An arginine on one strand of the target, the first in an Arg-Arg-His stretch, stood out at this site, offering a binder both a positive charge and a long stem to lean against. The target was a bacterial NO VEIN C-terminal domain-containing protein, possibly a single domain of it, and the binder was an 82-residue minibinder. All structures and outcomes here were computed by a model, and none was tested in the laboratory.

Target sequence: MKDPLDGLSVGALLNLHGQILARLREAKVLRSENNPAGDYTEWLLVQKLGLRLEPNSSKGFDAIDANGERIQIKGRRVTSRNTSRQLSVIRQLEEQPFDWLLAVIFDENWKVLRAMKLPWAAVTRYSTYRRHVNGHVLILRDHLLDDPSVQDITAQLSED

Starting binder sequence: MHFDEDFENNREFLILLAEYYRERMREVGMPPEYVERPYQELLQMADEVDDNMPEDEFERLIDALERKYEGEIAEFERRRRQ

Predicted starting complex, target first:
């Protein structure tokens, strides 16, 4: 198969990039202007786990699962330029705004490297409060799976 | 002051830390020359930091910087009460 990008000018590549984003928005995969990892994570979890997304972002959680439990969703794409698995800041963790965190790490090609389901108590145990960002930071290290309350959900998000 | 910020990499994390402590030190009344030194030090660290450094190494760096600057603020406040 020939490279579909071969021979394209810088301007043509930028135009194609815009068309790709428009198509992904049309398919309802992307919902924001600047958060494709977060948007794709939400889309993927709805598709694979049947979550019901919460439209009101001020509620402190992103979705409800089939049992009515509150779900916070975090997704991050790692690349050769930035290999960190540090998730975006978790706000007001002490208020117990969710029952579970679903966290997904994608590789550069958007394949799932690791996905975990953590109860609120485990998020509290393994995250660190940082004053300058006013929230808790959790690094999704593989050894979190040594805690029996933490579930590896990678296979569920990988087809078959 | 409430800093409700997010970040994409270690560089941005350190820049936010620099801005946070500059504002904190100004708020407690530290002289401008004492405020500017930590700010420039943190910006230089942000300029040089490896976004791929081991996670535990970066966490230890941040812990140490927090202890350092919280300690400087606390010492300044202690002296002012005297």
């Amino acid at each position: 198969m020939k490279d579909p990008l071969d021979g394209l000018s810088v301007g043509a590549l930028l135009n194609l990039h815009g068309q790709i984003l428009a198509r992904l928005r049309e398919a309802k995969v992307l919902r924001s202007e600047n958060n494709p990892a977060g948007d794709y994570t939400e889309w993927l979890l709805v598709q694979k786990l049947g979550l019901r997304l919460e439209p009101n972002s001020s509620k402190g959680f992103d979705a409800i699962d089939a049992n009515g439990e509150r779900i916070q969703i975090k997704g991050r794409r790692v690349t050769s330029r930035n290999t960190s698995r540090q998730l975006s800041v978790i706000r007001q963790l002490e208020e117990q705004p969710f029952d579970w965190l679903l966290a997904v790490i994608f590789d550069e090609n958007w394949k799932v490297l690791r996905a975990m389901k953590l109860p609120w108590a485990a998020v509290t145990r393994y995250s660190t409060y940082r004053r300058h960002v006013n929230g808790h930071v959790l690094i999704l290290r593989d050894h979190l799976l040594d805690d029996p309350s933490v579930q590896d959900i990678t296979a569920q998000l990988s087809e078959d | 002051m409430h800093f409700d910020e997010d970040f994409e990499n270690n560089r941005e994390f350190l820049i936010l830390l620099a801005e946070y402590y500059r504002e904190r030190m100004r708020e407690v009344g530290m002289p401008p020359e004492y405020v500017e030194r930590p700010y420039q030090e943190l910006l230089q660290m942000a300029d040089e930091v490896d976004d791929n450094m081991p996670e535990d190494e970066f966490e230890r760096l941040i812990d140490a910087l927090e202890r350092k600057y919280e300690g400087e603020i606390a010492e300044f406040e202690r002296r002012r009460r005297q």

That arginine was Arg130. In the starting model, the binder's third helix met it with Ile62, Asp63 and Glu66, while Glu59 paired with target Arg141 and Glu70 with target Arg131. From the first helix, Phe13, Leu17 and Tyr20 gathered around target His132. The binder's N-terminal loop lay along target Ser88, Val89 and Arg91, and binder Asn52 and Glu55 hydrogen-bonded to the target loop spanning Ser80 to Arg85. Each round mutated the best design so far, called the reference, and was judged against it.

Round 1 made Asp63→Glu, which was expected to hurt. The aspartate, on the third helix, had formed a salt bridge with target Arg130, whereas the glutamate variant could not be placed reliably on the target. Since the charge was unchanged, the extra methylene may have carried the carboxylate beyond its best position.

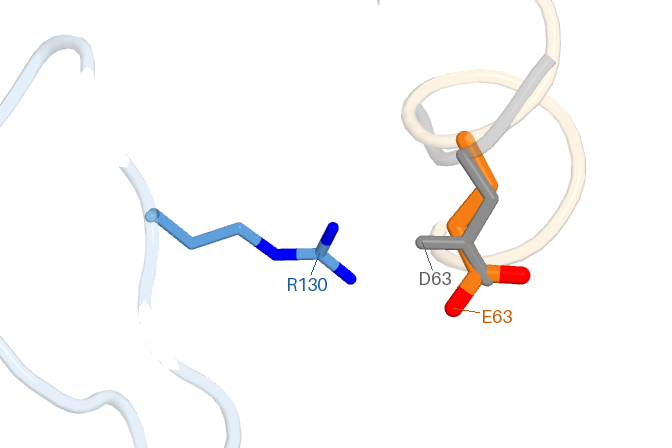
Asp63→Glu beside target Arg130, with the old side chain in gray, the new one in orange and target residues in blue. Here and below, any dashes link polar atoms that lie close in one sampled model; the description keeps to bonds found in a majority of the models.

With Glu59→Asp in round 2, the modelled interface deteriorated. Glutamate had rested against target Ile139 and paired with Arg141. Aspartate kept that salt bridge and gained a salt bridge and a backbone hydrogen bond to Arg130, but lost Ile139. The longer side chain's nonpolar contact was perhaps worth more than the added polar ones.

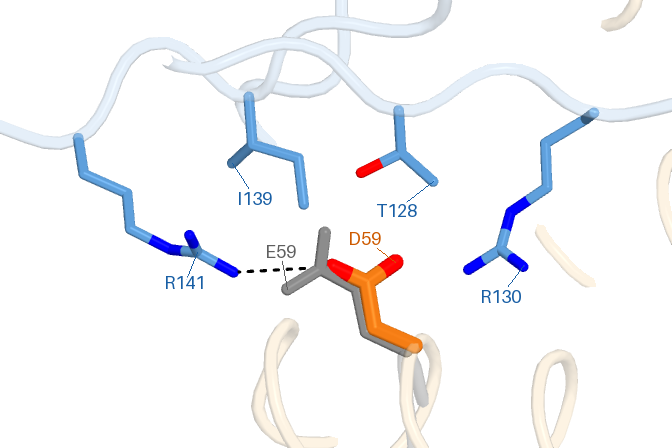
Glu59→Asp with target Thr128, Arg130, Ile139 and Arg141.

Round 3 tried His2→Tyr and made no appreciable difference. The histidine, near the start of the N-terminal loop, had no lasting contact with the target, and tyrosine only grazed target His132.

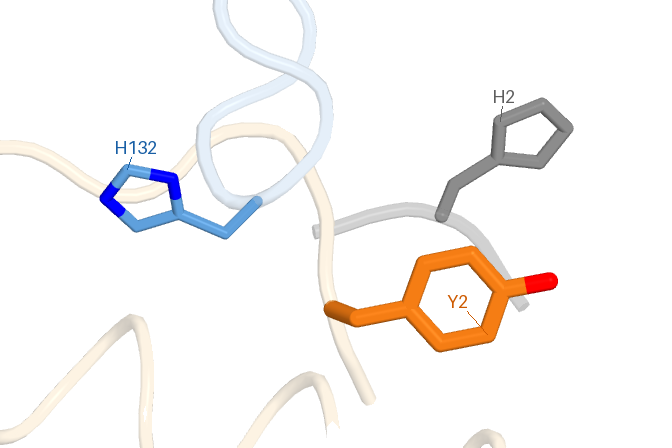
His2→Tyr near target His132, with the old binder superimposed on the new pose.

Ile62→Tyr, in round 4, was expected to hurt. Isoleucine had leaned on target Arg130 from the third helix, and with tyrosine the binder's placement became uncertain. Aromatic rings often stack well on arginine, but this one may have been too bulky for the space.

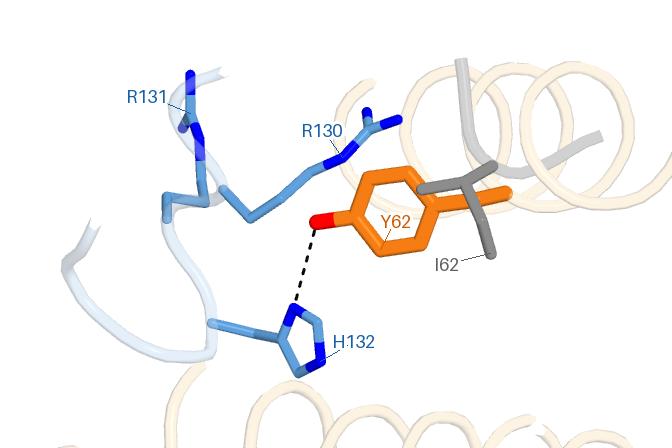
Ile62→Tyr with target Arg130, Arg131 and His132.

Round 5 combined Asn52→Glu, Glu59→Tyr and Glu66→Asp, and the modelled interface deteriorated sharply. No dependable pose remained. In the reference, the loop residue Asn52 had hydrogen-bonded to target Ser80 and Thr83, while Glu59 and Glu66 had paired with Arg141 and Arg130. Any of the mutations could have been responsible.

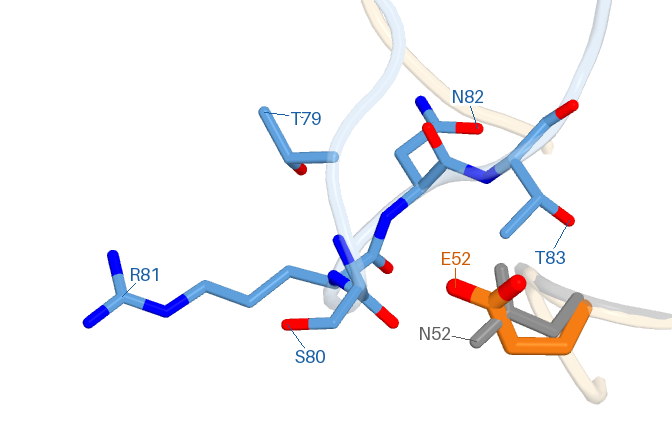
Asn52→Glu near target Ser80, Asn82 and Thr83, with the variant superimposed on the earlier pose.

In round 6, Glu66→Met alone was expected to hurt badly. The glutamate's salt bridge to target Arg130 gave way to a complex the model could not settle. Methionine has a similar reach but no charge, which suggested that the carboxylate mattered at this point on the third helix.

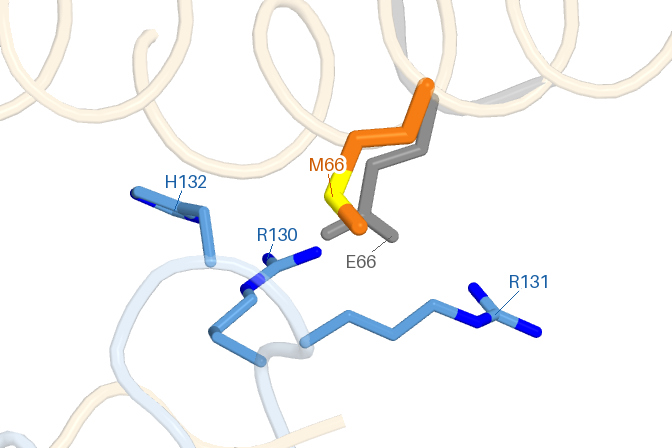
Glu66→Met near target Arg130, Arg131 and His132, with the variant superimposed on the earlier pose.

Phe3→Leu, Asp4→Ile and Ile62→Gln came together in round 7 and left the prediction about level. In the N-terminal loop, Phe3 had only brushed target Arg91, and neither Leu3 nor either residue at position 4 held a contact. Gln62 still lay against target Arg130 and added a hydrogen bond to it, while binder Asp6 gained one to the backbone of target Val89. A slim polar side chain thus seemed to fit where tyrosine had not.

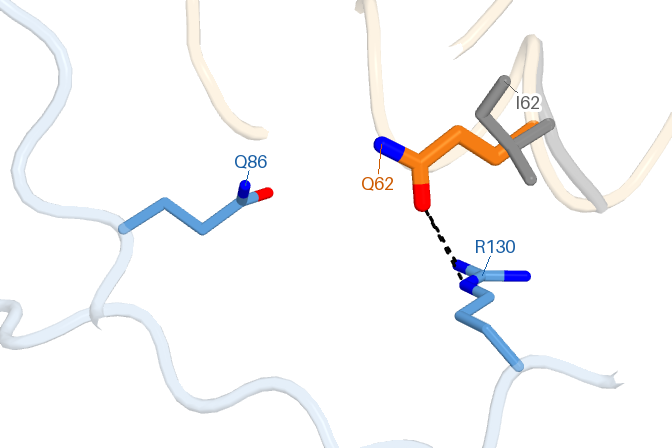
Ile62→Gln with target Gln86 and Arg130.

Round 8 introduced Leu16→Ile, Glu55→Leu and Glu59→Arg, a set expected to hurt severely. The binder no longer docked convincingly. Leu16, on the first helix, had been marginal, but Glu55 had hydrogen-bonded to target Ser84 and the Arg85 backbone, which a leucine side chain cannot do. Arg59 also put a positive charge where an acid had faced target Arg141. Both were plausible causes, though neither was isolated.

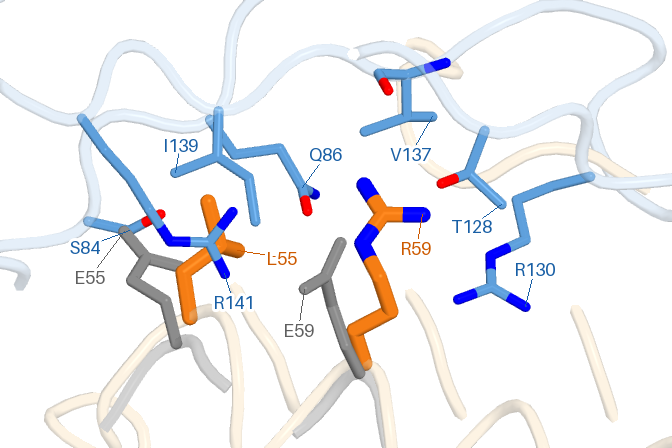
Glu55→Leu and Glu59→Arg near target Ser84, Ile139 and Arg141, with the variant superimposed on the earlier pose.

Round 9 made Glu55→Asp, and the modelled interface improved, so this design became the reference. Like the glutamate, Asp55 hydrogen-bonded to target Ser84 and the Arg85 backbone and sat against Ser84 and Ile139. Elsewhere, binder Glu8 lost its backbone hydrogen bond to target Asn82. These contacts did not explain the gain, although a shorter side chain may have made the same bonds with less flexibility to give up.

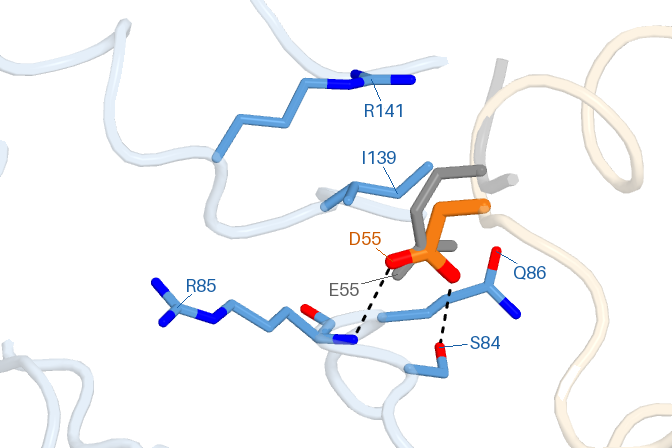
Glu55→Asp with target Ser84, Arg85 and Ile139.

Glu8→Asp had no clear effect in round 10 and was not kept. In the N-terminal loop, Glu8 had been only just within reach of target Arg76 and Asn82. Asp8 hydrogen-bonded to Arg76 through its backbone, while binder Asn52 stopped packing against target Thr83.

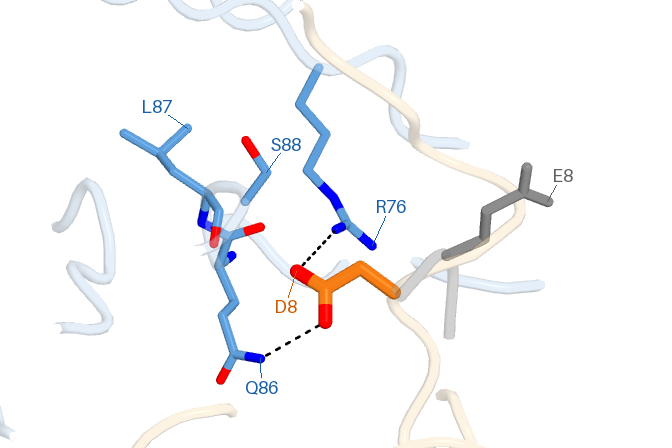
Glu8→Asp with target Arg76, Gln86 and Ser88.

Phe7→Pro, in round 11, was expected to help and was carried forward. Phenylalanine had touched target Gln86, Val89 and Val133, whereas proline kept only Val133. Binder Asp6 now settled against target Ser88 and binder Phe13 against Val137, although Asn52 lost its packing on Thr83. Proline restricts the backbone, so it may have held the N-terminal loop in a shape that suited its neighbours.

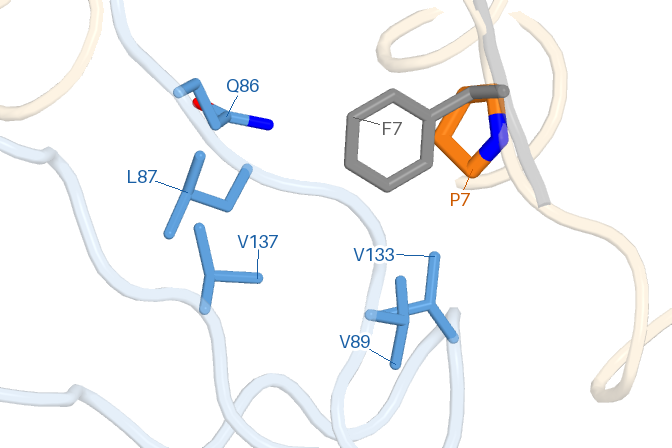
Phe7→Pro with target Gln86, Val89, Val133 and Val137.

Round 12 brought Asp4→Phe, Asp6→Glu and Asp51→Tyr, and the modelled interface was essentially unchanged. Asp4, which by then paired with target Arg91, became a phenylalanine with no stable partner. Glu6 kept its predecessor's contacts with Ser88 and Val89 and picked up Arg91, so one loop acid may have stood in for another. Tyr51, like Asp51, only skimmed the target loop around Arg81, and Glu8 regained its backbone bond to Asn82. The reference stayed as it was.

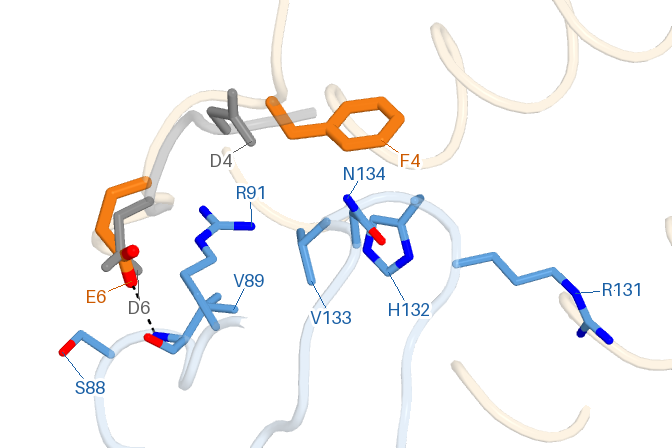
Asp6→Glu and Asp4→Phe with target Ser88, Val89, Arg91 and Val133.

The modelled interface deteriorated steeply with Asp63→Arg in round 13. A salt bridge to target Arg130 was replaced by two positive charges close together, which would be expected to repel. Taken with the glutamate result, this suggested that position 63 needed both a negative charge and a short reach.

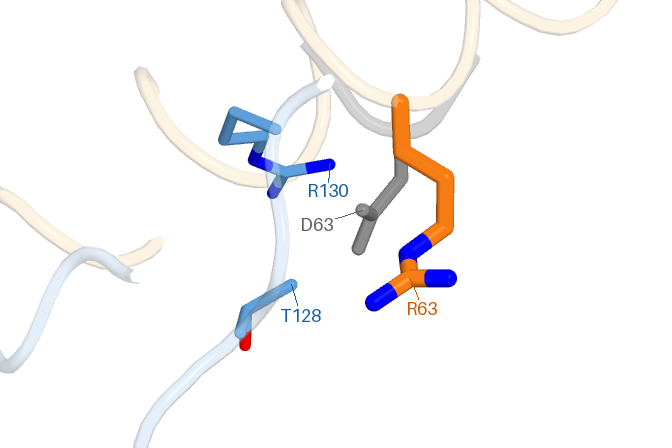
Asp63→Arg with target Thr128 and Arg130.

Round 14 tested Glu70→Asp, which was expected neither to help nor to hurt. Aspartate kept the salt bridge with target Arg131 but no longer lay along its side chain. Length apparently mattered less this far along the third helix, and Glu70 was retained.

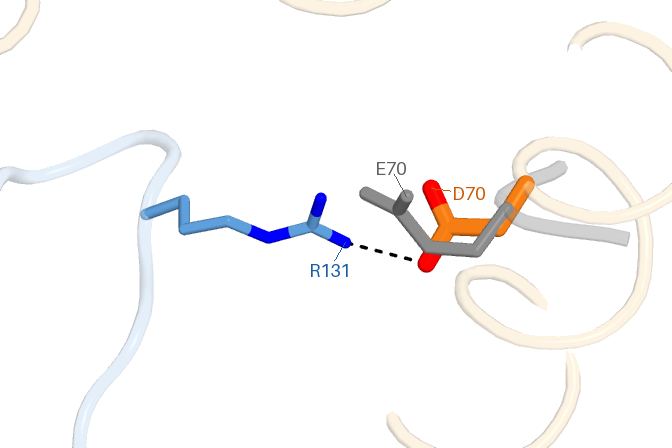
Glu70→Asp beside target Arg131.

In round 15, Asp55→Glu, Asp56→His and Glu59→Leu were together expected to hurt greatly. The model found no trustworthy placement. The first mutation undid an earlier gain beside target Ser84, and the others removed the acids that had paired with target Arg141. Leaving that arginine without a partner was a likely cause, but the effects could not be separated.

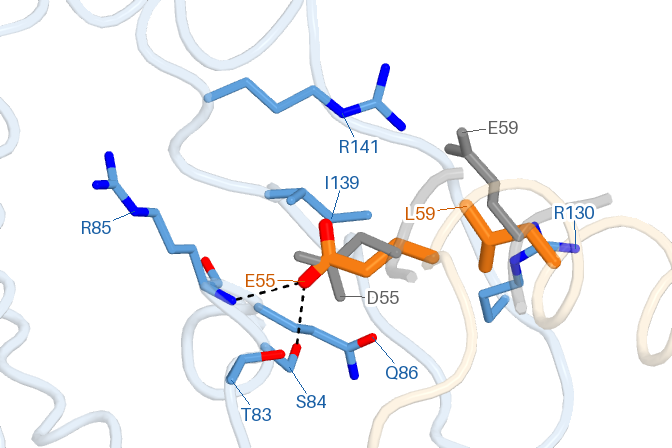
Asp55→Glu and Glu59→Leu with target Ser84, Arg85, Ile139 and Arg141.

Round 16 joined Glu8→Asp, Leu17→Phe and Asp51→Asn, and the modelled interface improved, making this the new reference. Asp8 formed backbone hydrogen bonds to target Arg76 and Asn82, which Glu8 had scarcely reached. On the first helix, Phe17 lay against target His132 as leucine had, perhaps with a better ring-to-ring fit. Asn51 remained at the fringe of target Arg81 and Asn82, now brushing Thr83 too. Glu8→Asp alone had been neutral in an earlier background, and no single mutation could be credited.

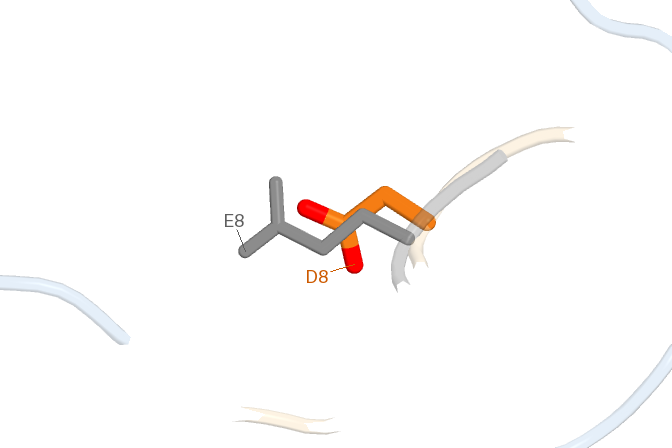
Glu8→Asp, with no target residue close enough to be drawn.

Asn52→Thr, in round 17, left the prediction much the same and was not adopted. Asparagine had hydrogen-bonded to the backbone of target Ser80, Asn82 and Thr83, and to the Thr83 side chain. Threonine instead nestled against Arg81 and Thr83 and bonded to Thr83 through its own backbone, while binder Asn51 gained a backbone-to-backbone bond with Thr83. The new contacts seemed to make up for the old.

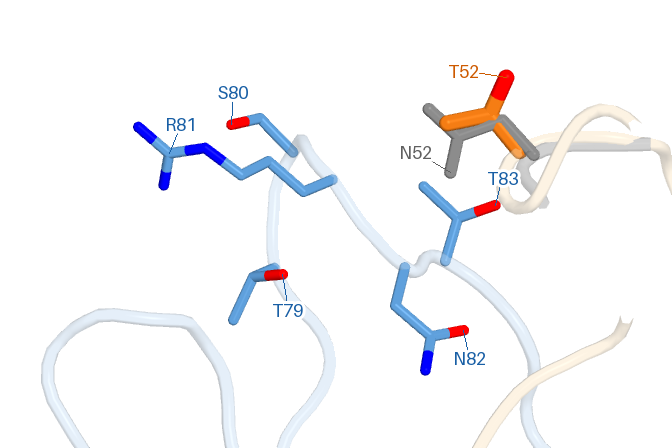
Asn52→Thr with target Ser80, Arg81, Asn82 and Thr83.

The best design overall was the one from round 16, carrying Phe7→Pro, Glu8→Asp, Leu17→Phe, Asp51→Asn and Glu55→Asp. Its interface was modelled with confidence and was predicted to be far better than the starting one.

Final binder sequence: MHFDEDPDNNREFLILFAEYYRERMREVGMPPEYVERPYQELLQMADEVDNNMPDDEFERLIDALERKYEGEIAEFERRRRQ

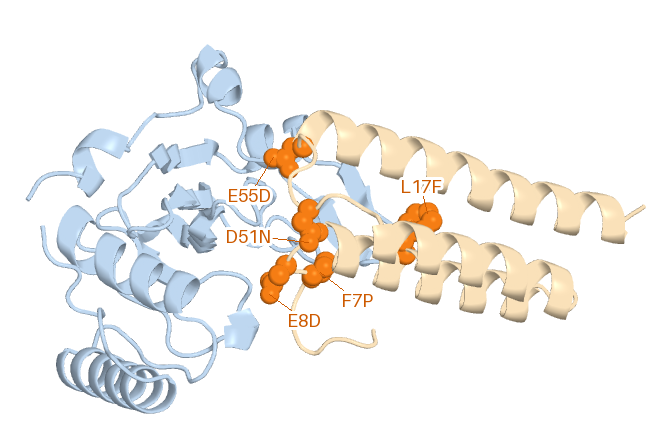
The whole final complex, with the target in pale blue, the binder in pale orange and the side chains that differ from the start as orange spheres.

Above all, the predictions favored an acidic third helix facing the target's arginines, with side-chain length suited to each position. That meant Asp63 and Glu66 for Arg130, Glu59 reaching both Ile139 and Arg141 with Asp56 alongside, either acid at position 70 for Arg131, and the short Asp55 against Ser84 and Arg85. Position 62 accepted isoleucine or, alongside other mutations, glutamine. Elsewhere, the favored design had Phe13, Phe17 and Tyr20 around target His132, proline at position 7, a loop acid near target Arg91, and a small polar residue at position 52 beside target Thr83. The predictions argued against a bulky ring at position 62, a longer or positive side chain at 63, a shorter one at 59, and loss of the charge at 66, and every combination that stripped the acid from position 59 fared badly.